The binder covered a largely nonpolar surface of cutinase from Pezizomycotina fungi, formed by a short helix and several neighboring loops. It was an 88-residue minibinder that met this surface with its second and third helices and its C-terminal loop. All structures and binding effects described here were computed, and none was tested experimentally.

Target sequence: MKLAIIFPLFIASTLAAPTPQGLFSGLGALFGVRGGAAGGATRNDIQDGKCAPTTIVYARGTSEPGNVGAIAGPPFFTALQAIMGNNIAVQGVNSYPADVAGFIAGGSNTGAKFMADIVQQAVTSCNSTKIVMAGYSQGAQVVHKAAAQLSTTAQSKVMAIVTFGDPDNGQAFPGVLNGREKSICRNGDLICKGLAIVQAAHLQYGQDAQAAAQFVQAQMATA

Starting binder sequence: MSKTLQELIEEMIKYFVEFVEENKEKITPEVLEKAIDALAFFIANLIDYYLKNGMSEEVFNNFKKILKKTLQYLVDNPELKDPKFALV

Predicted structure:
């Protein structure tokens, strides 16, 4: 079915919100983002000067609101907070339009530059922080491009890479980053096969938040 | 890249016509309709990208690569109903 009235749709049903009442108020979340301090979709901890032992730099998917969206980012951050406590900082990728053409072009170049630069900023500004780079959909393409821009010193501080619905699934990461990734691709997600066809599976990566957070925890234990 | 937007669109259309000719024995009218929809989607996004960013050879080659994979999937999976080309 072609949804001629395709909203910029997000399933912002987070387990941190008062669930399960969110099903019908989730209708509003499906078609728009609403939230006060949450703005849900925007995190700027590193730009705001917050440091933590673990820094998550996250790129949202195409058409998602804010800089961390709703589908995979916020569930992932909630799961990380549950196992790591207040020992995380979260920075979304700014300078990143997250438009459809950017996906077809292989991921936003301006988003990738921002991600690489903010990783470097976190390393120099937040003594001893360890970096997690993560992205959903086009955001995963941004992660690949950003990783390719990191110096070997910056690479050494990136302990985990997590991708959800990655159009570049299977592409090796450079240098010491190779082998530090977990690529989460749900069965039936054609985006993970490099196609431009969206199936329902592409919208379900919030369900993989716990597994993603457990991978990060394991990677931080090896530091 | 020295190619104009019109030249890039013409190349993409030429590629599409060649694809259809090479696969004409497998392409039903229903599959062709989906393939035309895919082409329209890719051209619209090529135009949008070009106007905002210009176009490099690498980016244009990526447009062609993804279009090829998408068209091949439509030919190989004629039972797929109402493919959605918008992304999240």
């Amino acid at each position: 079915m072609k949804l001629a009235i395709i909203f910029p749709l997000f399933i912002a049903s987070t387990l941190a919100a008062p669930t399960p009442q969110g099903l019908f108020s989730g209708l509003g979340a499906l078609f728009g983002v609403r939230g006060g301090a949450a703005g849900g979709a925007t995190r700027n901890d590193i730009q705001d000067g917050k440091c933590a032992p673990t820094t998550i730099v996250y790129a949202r998917g195409t058409s998602e609101p804010g800089n961390v969206g709703a589908i995979a980012g916020p569930p992932f951050f909630t799961a990380l907070q549950a196992i790591m406590g207040n020992n995380i900082a979260v920075q979304g990728v700014n300078s990143y339009p997250a438009d459809v053409a950017g996906f077809i072009a292989g991921g936003s170049n301006t988003g990738a530059k921002f991600m690489a630069d903010i990783v470097q900023q976190a390393v120099t500004s937040c003594n001893s922080t360890k970096i997690v780079m993560a992205g959903y959909s086009q955001g995963a393409q941004v992660v690949h491009k950003a990783a390719a821009q990191l110096s070997t010193t910056a690479q050494s501080k990136v302990m985990a890479i997590v991708t959800f619905g990655d159009p570049d699934n299977g592409q090796a990461f450079p240098g010491v980053l190779n082998g530090r990734e977990k690529s989460i691709c749900r069965n039936g997600d054609l985006i993970c096969k490099g196609l431009a066809i969206v199936q329902a599976a592409h919208l379900q990566y919030g369900q993989d938040a716990q597994a993603a957070a457990q991978f990060v925890q394991a990677q931080m234990a090896t530091a | 890249m020295s190619k104009t937007l019109q030249e890039l669109i013409e190349e993409m259309i030429k590629y599409f016509v060649e694809f259809v000719e090479e696969n004409k024995e497998k392409i039903t009218p229903e599959v062709l309709e989906k393939a035309i929809d895919a082409l329209a989607f890719f051209i619209a996004n090529l135009i949008d990208y070009y106007l905002k960013n210009g176009m490099s050879e690498e980016v244009f080659n990526n447009f062609k690569k993804i279009l090829k994979k998408t068209l091949q999937y439509l030919v190989d999976n004629p039972e797929l109903k109402d493919p959605k080309f918008a992304l999240v």

## Round 1: N62L

The modeled complex suggested that N62L, in helix 3, left binding about the same as in the starting design. Leucine traded a hydrogen bond to the backbone of target Ile104 for contact with target Ala105, apparently an even exchange. It was not kept.

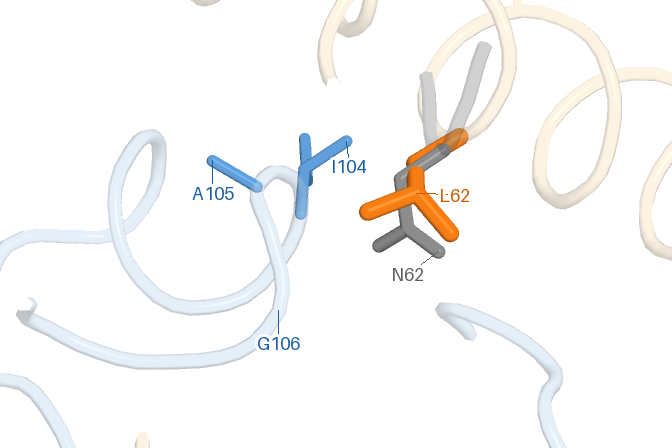
N62L beside target Ile104, Ala105 and Gly106, with the old side chain gray, the new one orange and the target's residues blue. Dashes in these pictures mark polar contacts in a single prediction; only those that persist from model to model count as bonds in the text.

## Round 2: K81S and K84Y

The variant with K81S and K84Y in the C-terminal loop was predicted to bind worse and was dropped. Ser81 grazed target Gln199, where lysine had no steady contact, and Tyr84 preserved the backbone hydrogen bond to target Val198. Binder Leu74 and Leu80 took over from Tyr73 against target Ile197. These shifts did not clearly explain the loss.

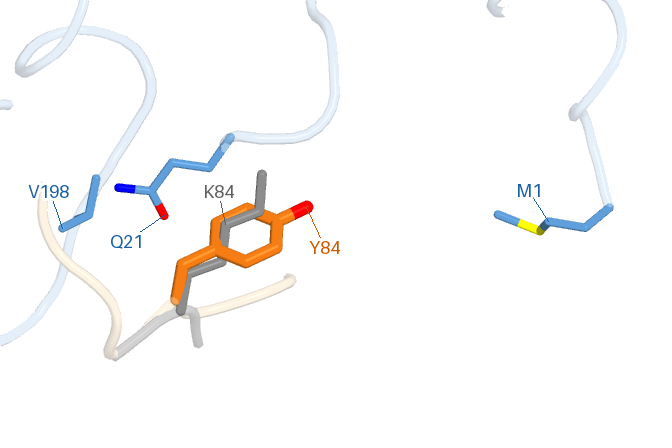
K84Y with target Met1, Gln21 and Val198.

## Round 3: K69R and L87Q

Together, K69R and L87Q rendered the binder more potent in predicted binding, and both were carried forward. In helix 3, Arg69 settled against target Gly194, which lysine had only brushed. In the C-terminal loop, Leu87 had rested on target Thr62, Phe103, Ile191 and Val198, whereas polar Gln87 made only glancing contacts. Binder Asp48 also reached target Ala101. Arginine's broad guanidinium group may have suited the exposed backbone at a glycine, but neither replacement was tested alone.

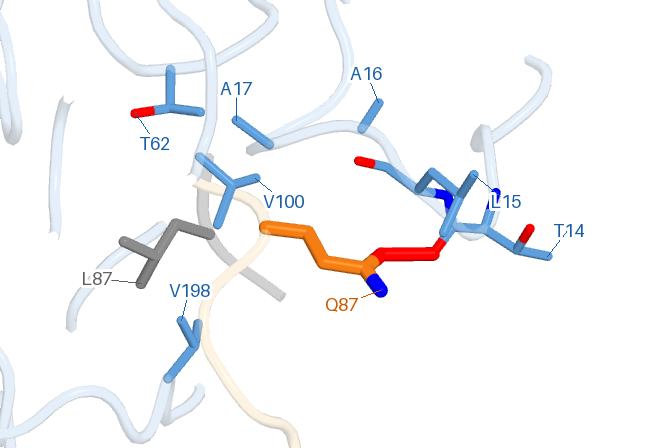
L87Q with target residues including Thr62, Val100 and Val198.

## Round 4: N45D

Modeling suggested that N45D, in helix 2, greatly loosened binding versus the best design so far, so Asn45 stayed. Asparagine had touched target Val100, Ala101 and Ile104 and hydrogen-bonded to the Ala101 backbone. Aspartate merely leaned on Ala101. It lacks the amide's hydrogen-bond donor, and its charge was probably costly against this nonpolar patch.

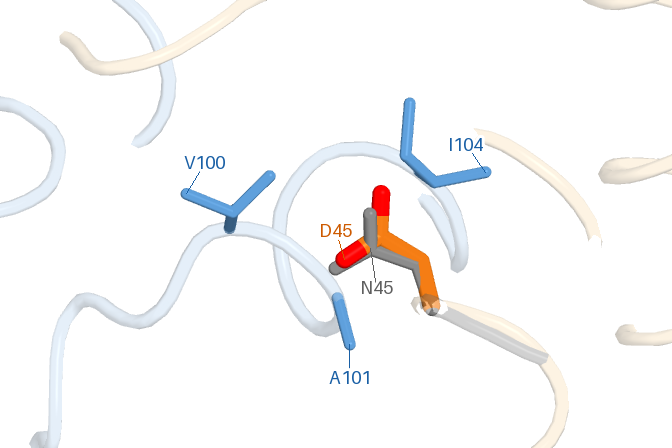
N45D with target Val100, Ala101 and Ile104, the old binder overlaid on the new pose.

## Round 5: N45Y

For the N45Y variant, the computed interface bound worse, and the replacement was rejected. Tyrosine still covered target Val100, Ala101 and Ile104 but lost the hydrogen bond, suggesting that coverage alone was insufficient. Binder Asp48 also left target Ala101, and binder Val88 left target Tyr136.

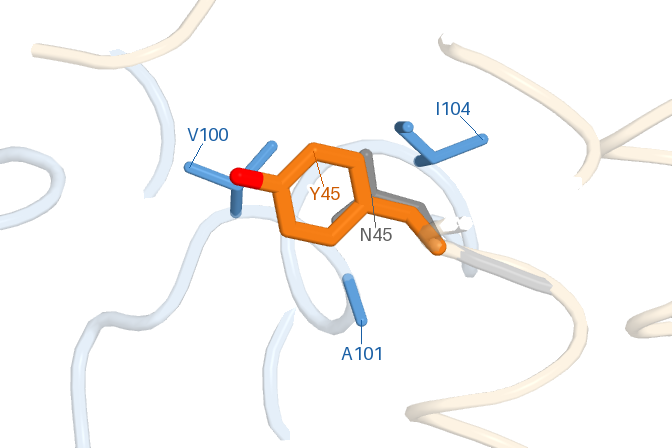
N45Y with target Val100, Ala101 and Ile104.

## Round 6: L71A

L71A, in helix 3, raised the binder's predicted affinity and joined the best design so far. Neither leucine nor alanine had steady contact with the target, but binder Leu80 now met target Ile197. The smaller side chain may have acted indirectly, letting the C-terminal loop settle differently.

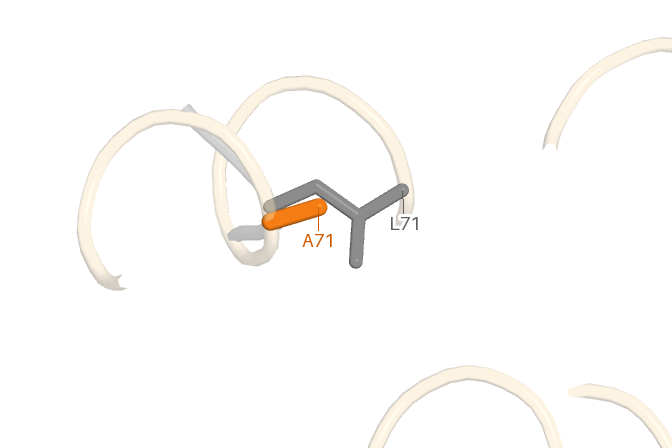
L71A, the old binder overlaid on the new pose, with no target residue close enough to draw.

## Round 7: F42Y

The modeled complex indicated that F42Y, in helix 2, sharply weakened binding, and it was discarded. Either ring lay against target Ile104 and Ala196. However, binder Thr70 lost its hydrogen bond to target Ala196, binder Ile66 left target Ile104, and binder Asn62 moved its hydrogen bond from target Ile104 to Ala105. The added hydroxyl probably fitted poorly in this nonpolar space and disturbed its neighbors.

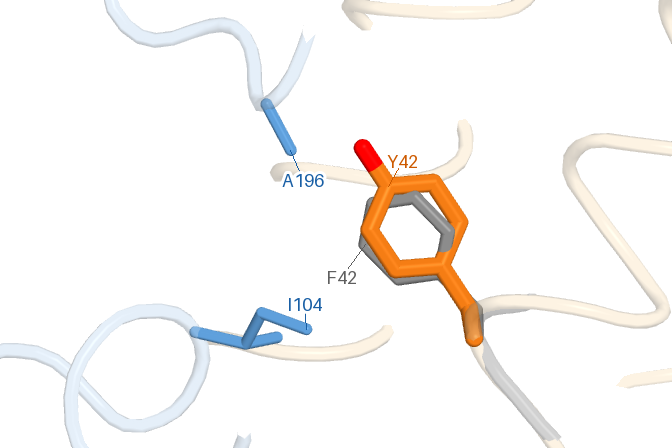
F42Y with target Ile104 and Ala196, the old binder overlaid on the new pose.

## Round 8: F85I

With F85I in the C-terminal loop, the interface was expected to bind worse, so Phe85 remained. Its ring had rested on target Ile197, while isoleucine only skimmed Ala196 and Ile197, perhaps for lack of reach. Binder Tyr73 gained contact with target Ile197, but binder Phe41 lost target Ile104.

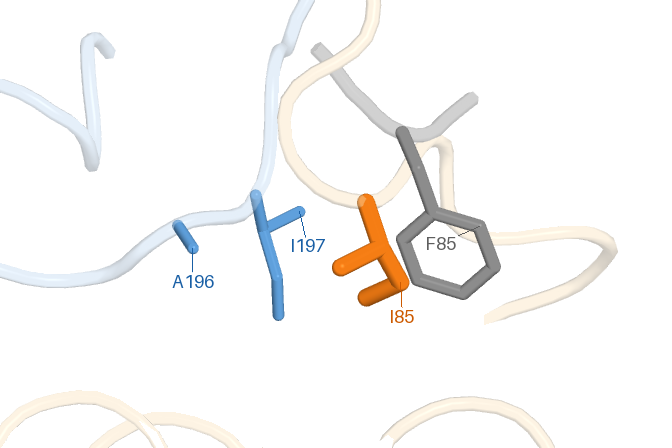
F85I with target Ala196 and Ile197.

## Round 9: F41W

F41W, in helix 2, made the binder less potent in modeled binding and was not adopted. Tryptophan retained phenylalanine's contacts with target Val100 and Ile104 and added Ala196, but binder Asn45 lost its hydrogen bond to target Ala101. The larger ring may have gained surface at that bond's expense.

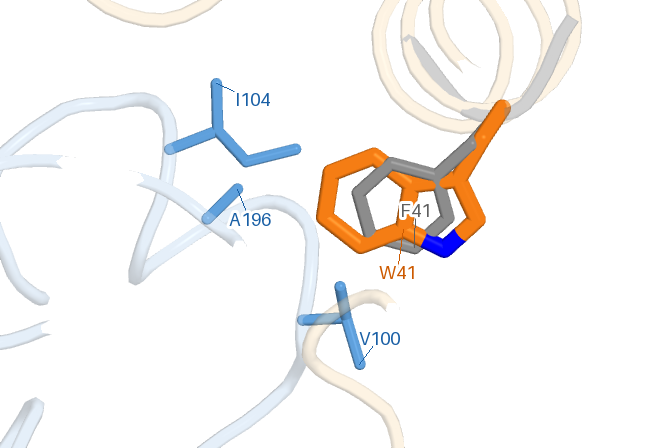
F41W with target Val100, Ile104 and Ala196.

## Round 10: V17W and A86L

Modeling suggested that V17W with A86L loosened binding greatly, and neither was kept. Position 17, in helix 1, had no steady target contact before or after. In the loop, Leu86 preserved alanine's contact with target Phe103 and backbone hydrogen bond to Ala196, and added Val198. The contacts did not explain the loss, though either larger side chain could have caused strain.

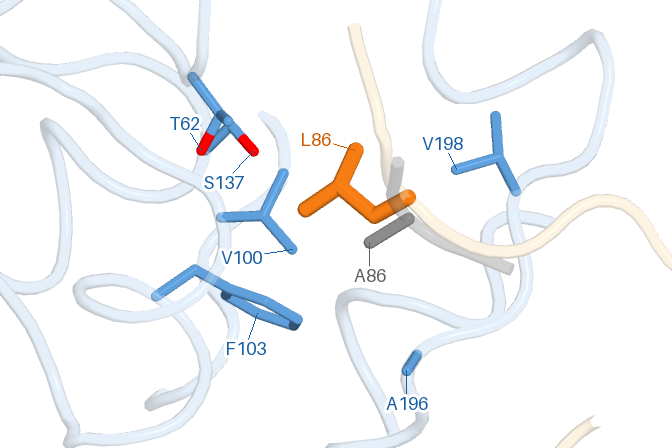
A86L with target residues including Phe103, Ala196 and Val198.

## Round 11: I66V

For the I66V variant, in helix 3, the interface was predicted to bind better, making it the best design so far. Isoleucine had pressed against target Ile104, whereas valine lightly touched Ile104, Gly194, Leu195 and Ala196. Trimming one carbon may have eased crowding between the target's helix and loop while keeping the position nonpolar.

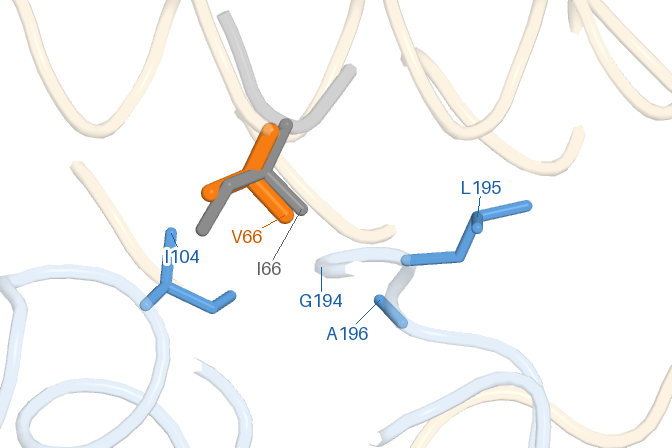
I66V with target Ile104, Gly194, Leu195 and Ala196.

## Round 12: S56T

S56T left the binder's predicted affinity essentially unchanged and was not carried forward. Neither of these similar side chains, in the loop between helices 2 and 3, made steady contact with the target.

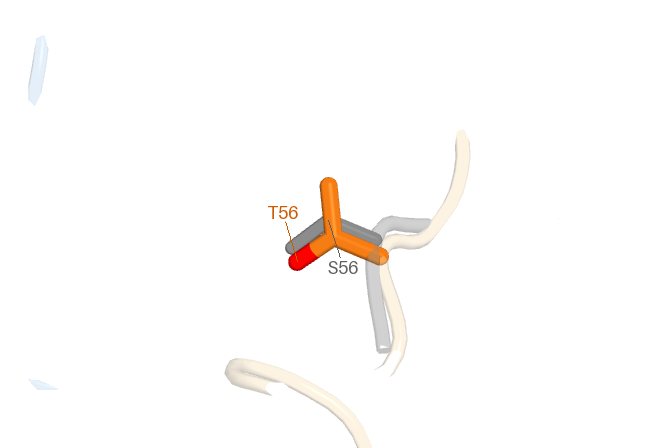
S56T, with no target residue close enough to draw.

## Round 13: T70L and L74Y

The modeled complex pointed to much weaker binding with T70L and L74Y, both in helix 3, and the pair was dropped. Leu70 still met target Ile197 but could not make threonine's hydrogen bond to the Ala196 backbone. Tyr74 only grazed target Ile197, on which leucine had rested. Binder Leu80 and Phe85 also lost that residue, and binder Phe42 lost target Ala196. Either replacement could have unsettled this cluster.

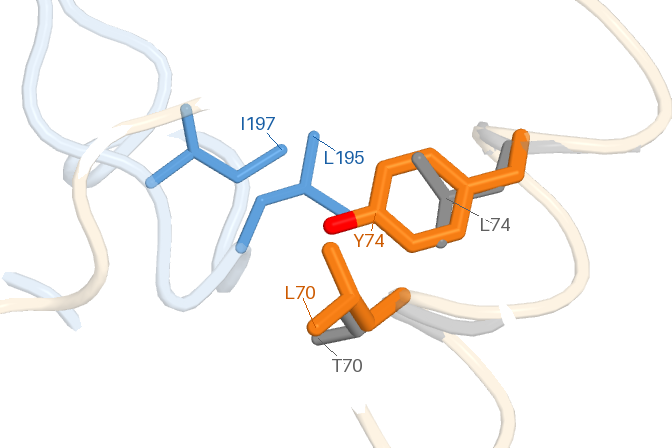
T70L and L74Y with target Leu195 and Ile197, the old binder overlaid on the new pose.

## Round 14: A44K

The A44K variant, in helix 2, was computed to bind about the same, so Ala44 stayed. Alanine had no steady target contact, and lysine only brushed target Phe10 and Thr14, outside the main site. Binder Asp48 gained contact with target Ala101 without evident benefit.

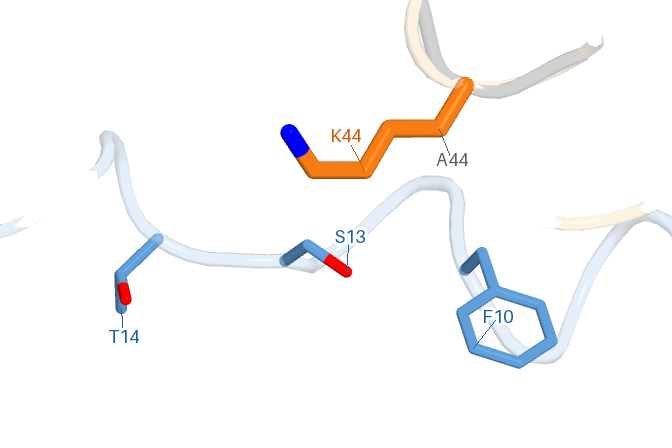
A44K with target Phe10, Ser13 and Thr14, the old binder overlaid on the new pose.

## Round 15: A38L

A38L, in helix 2, made little difference to predicted potency and was left out. Neither side chain steadily engaged the target. Binder Tyr73 replaced Leu74 against target Ile197, and binder Phe41 lost target Ile104, apparently with little net effect.

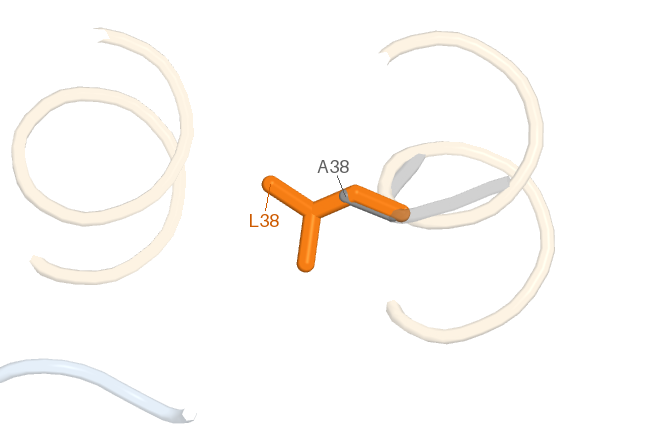
A38L, the old binder overlaid on the new pose, with no target residue close enough to draw.

## Round 16: N45T and Y73W

Modeling suggested that N45T with Y73W loosened binding severely, and both were rejected. Thr45 kept contact with target Val100, Ala101 and Ile104 but lacked asparagine's hydrogen bond. In helix 3, Trp73 added target Lys193 to tyrosine's contacts with Leu190 and Leu195. The missing bond fitted the earlier results at position 45, although tryptophan may have contributed.

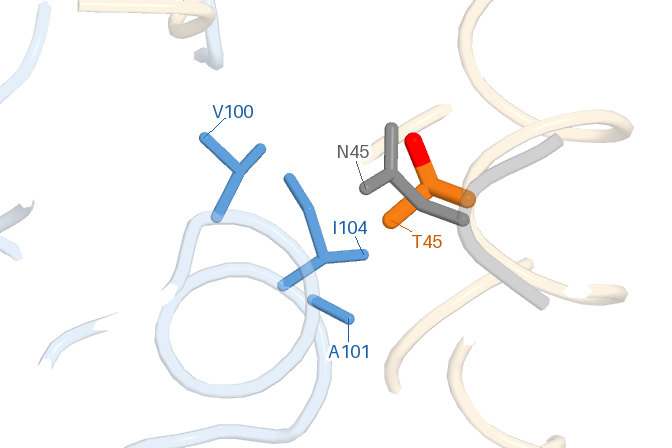
N45T with target Val100, Ala101 and Ile104.

## Round 17: T70W

For the T70W variant, the predicted interface bound far worse, and Thr70 was retained. Tryptophan stayed against target Ile197 but lost the hydrogen bond to Ala196. Binder Phe41 and Phe42 lost target Ile104 and Ala196, respectively, while contacts appeared near the target's N-terminus. Both the lost bond and the added bulk probably mattered.

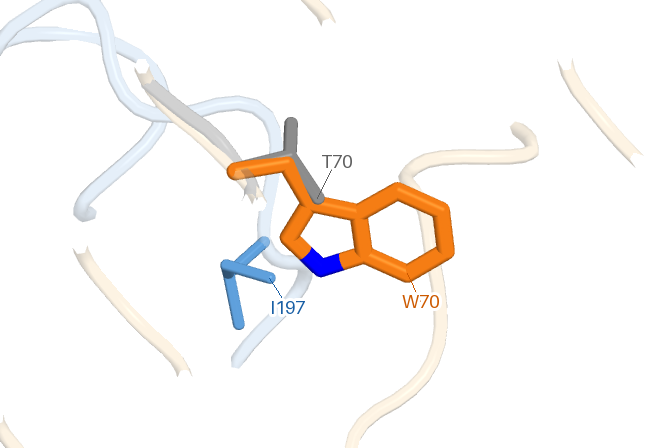
T70W with target Ile197, the old binder overlaid on the new pose.

## Round 18: N45D and F63M

N45D with F63M rendered the binder far less potent in computed binding, and neither was kept. Asp45 lost target Val100 and the hydrogen bond to Ala101. In helix 3, Met63 touched target Ile104 and Ala105 as phenylalanine had. N45D alone had already produced a large predicted loss, so methionine's own effect remained unclear.

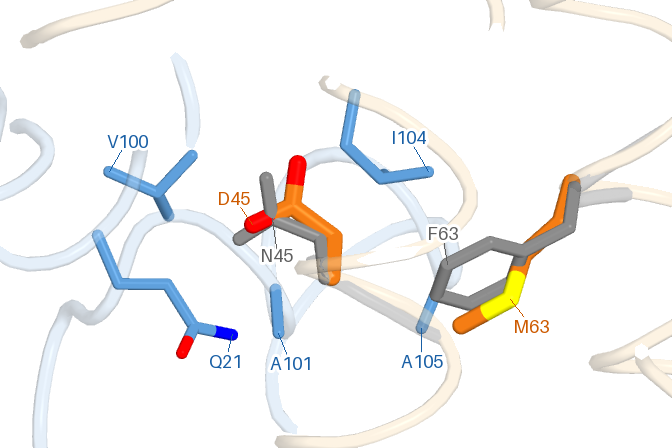
N45D and F63M with target residues including Val100, Ala101, Ile104 and Ala105, the old binder overlaid on the new pose.

## The resulting design

The best design overall came from round 11 and carried I66V, K69R, L71A and L87Q. It was predicted to bind far better than the starting design, with a confidently modeled interface.

Final binder sequence: MSKTLQELIEEMIKYFVEFVEENKEKITPEVLEKAIDALAFFIANLIDYYLKNGMSEEVFNNFKKVLKRTAQYLVDNPELKDPKFAQV

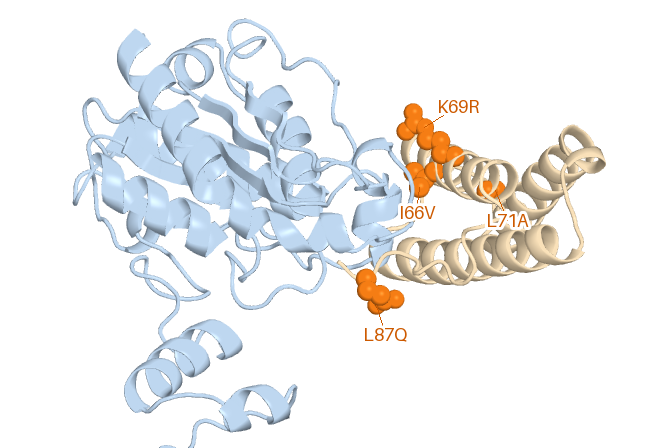
The whole final complex, with the target pale blue, the binder pale orange and the side chains changed by I66V, K69R, L71A and L87Q as orange spheres.

## What this target wanted

The predictions favored nonpolar coverage of two patches. Binder Phe41, Phe42, Tyr49, Val59 and Phe63 covered the target helix from Val100 to Ala105, with a salt bridge from binder Lys52 to target Asp99 alongside. Binder Tyr73 covered target Leu190 and Leu195, while binder Leu74, Leu80 and Phe85 gathered around target Ile197.

Within those patches, the models preferred small polar side chains that bonded to the target backbone: Asn45 to target Ala101 and Thr70 to target Ala196. Every variant replacing either fared worse, whereas the bond from binder Asn62 was exchangeable. The binder's C-terminal loop added hydrogen bonds through its own backbone, from Lys84, Ala86 and Val88 to target Val198, Ala196 and Ser137, respectively.

The predictions also favored smaller nonpolar residues at binder positions 66 and 71, and Arg69 paired with Gln87. They argued against a charge or a lost hydrogen bond at 45, bulk at 70, a hydroxyl at 42, a larger ring at 41 and isoleucine in place of the ring at 85.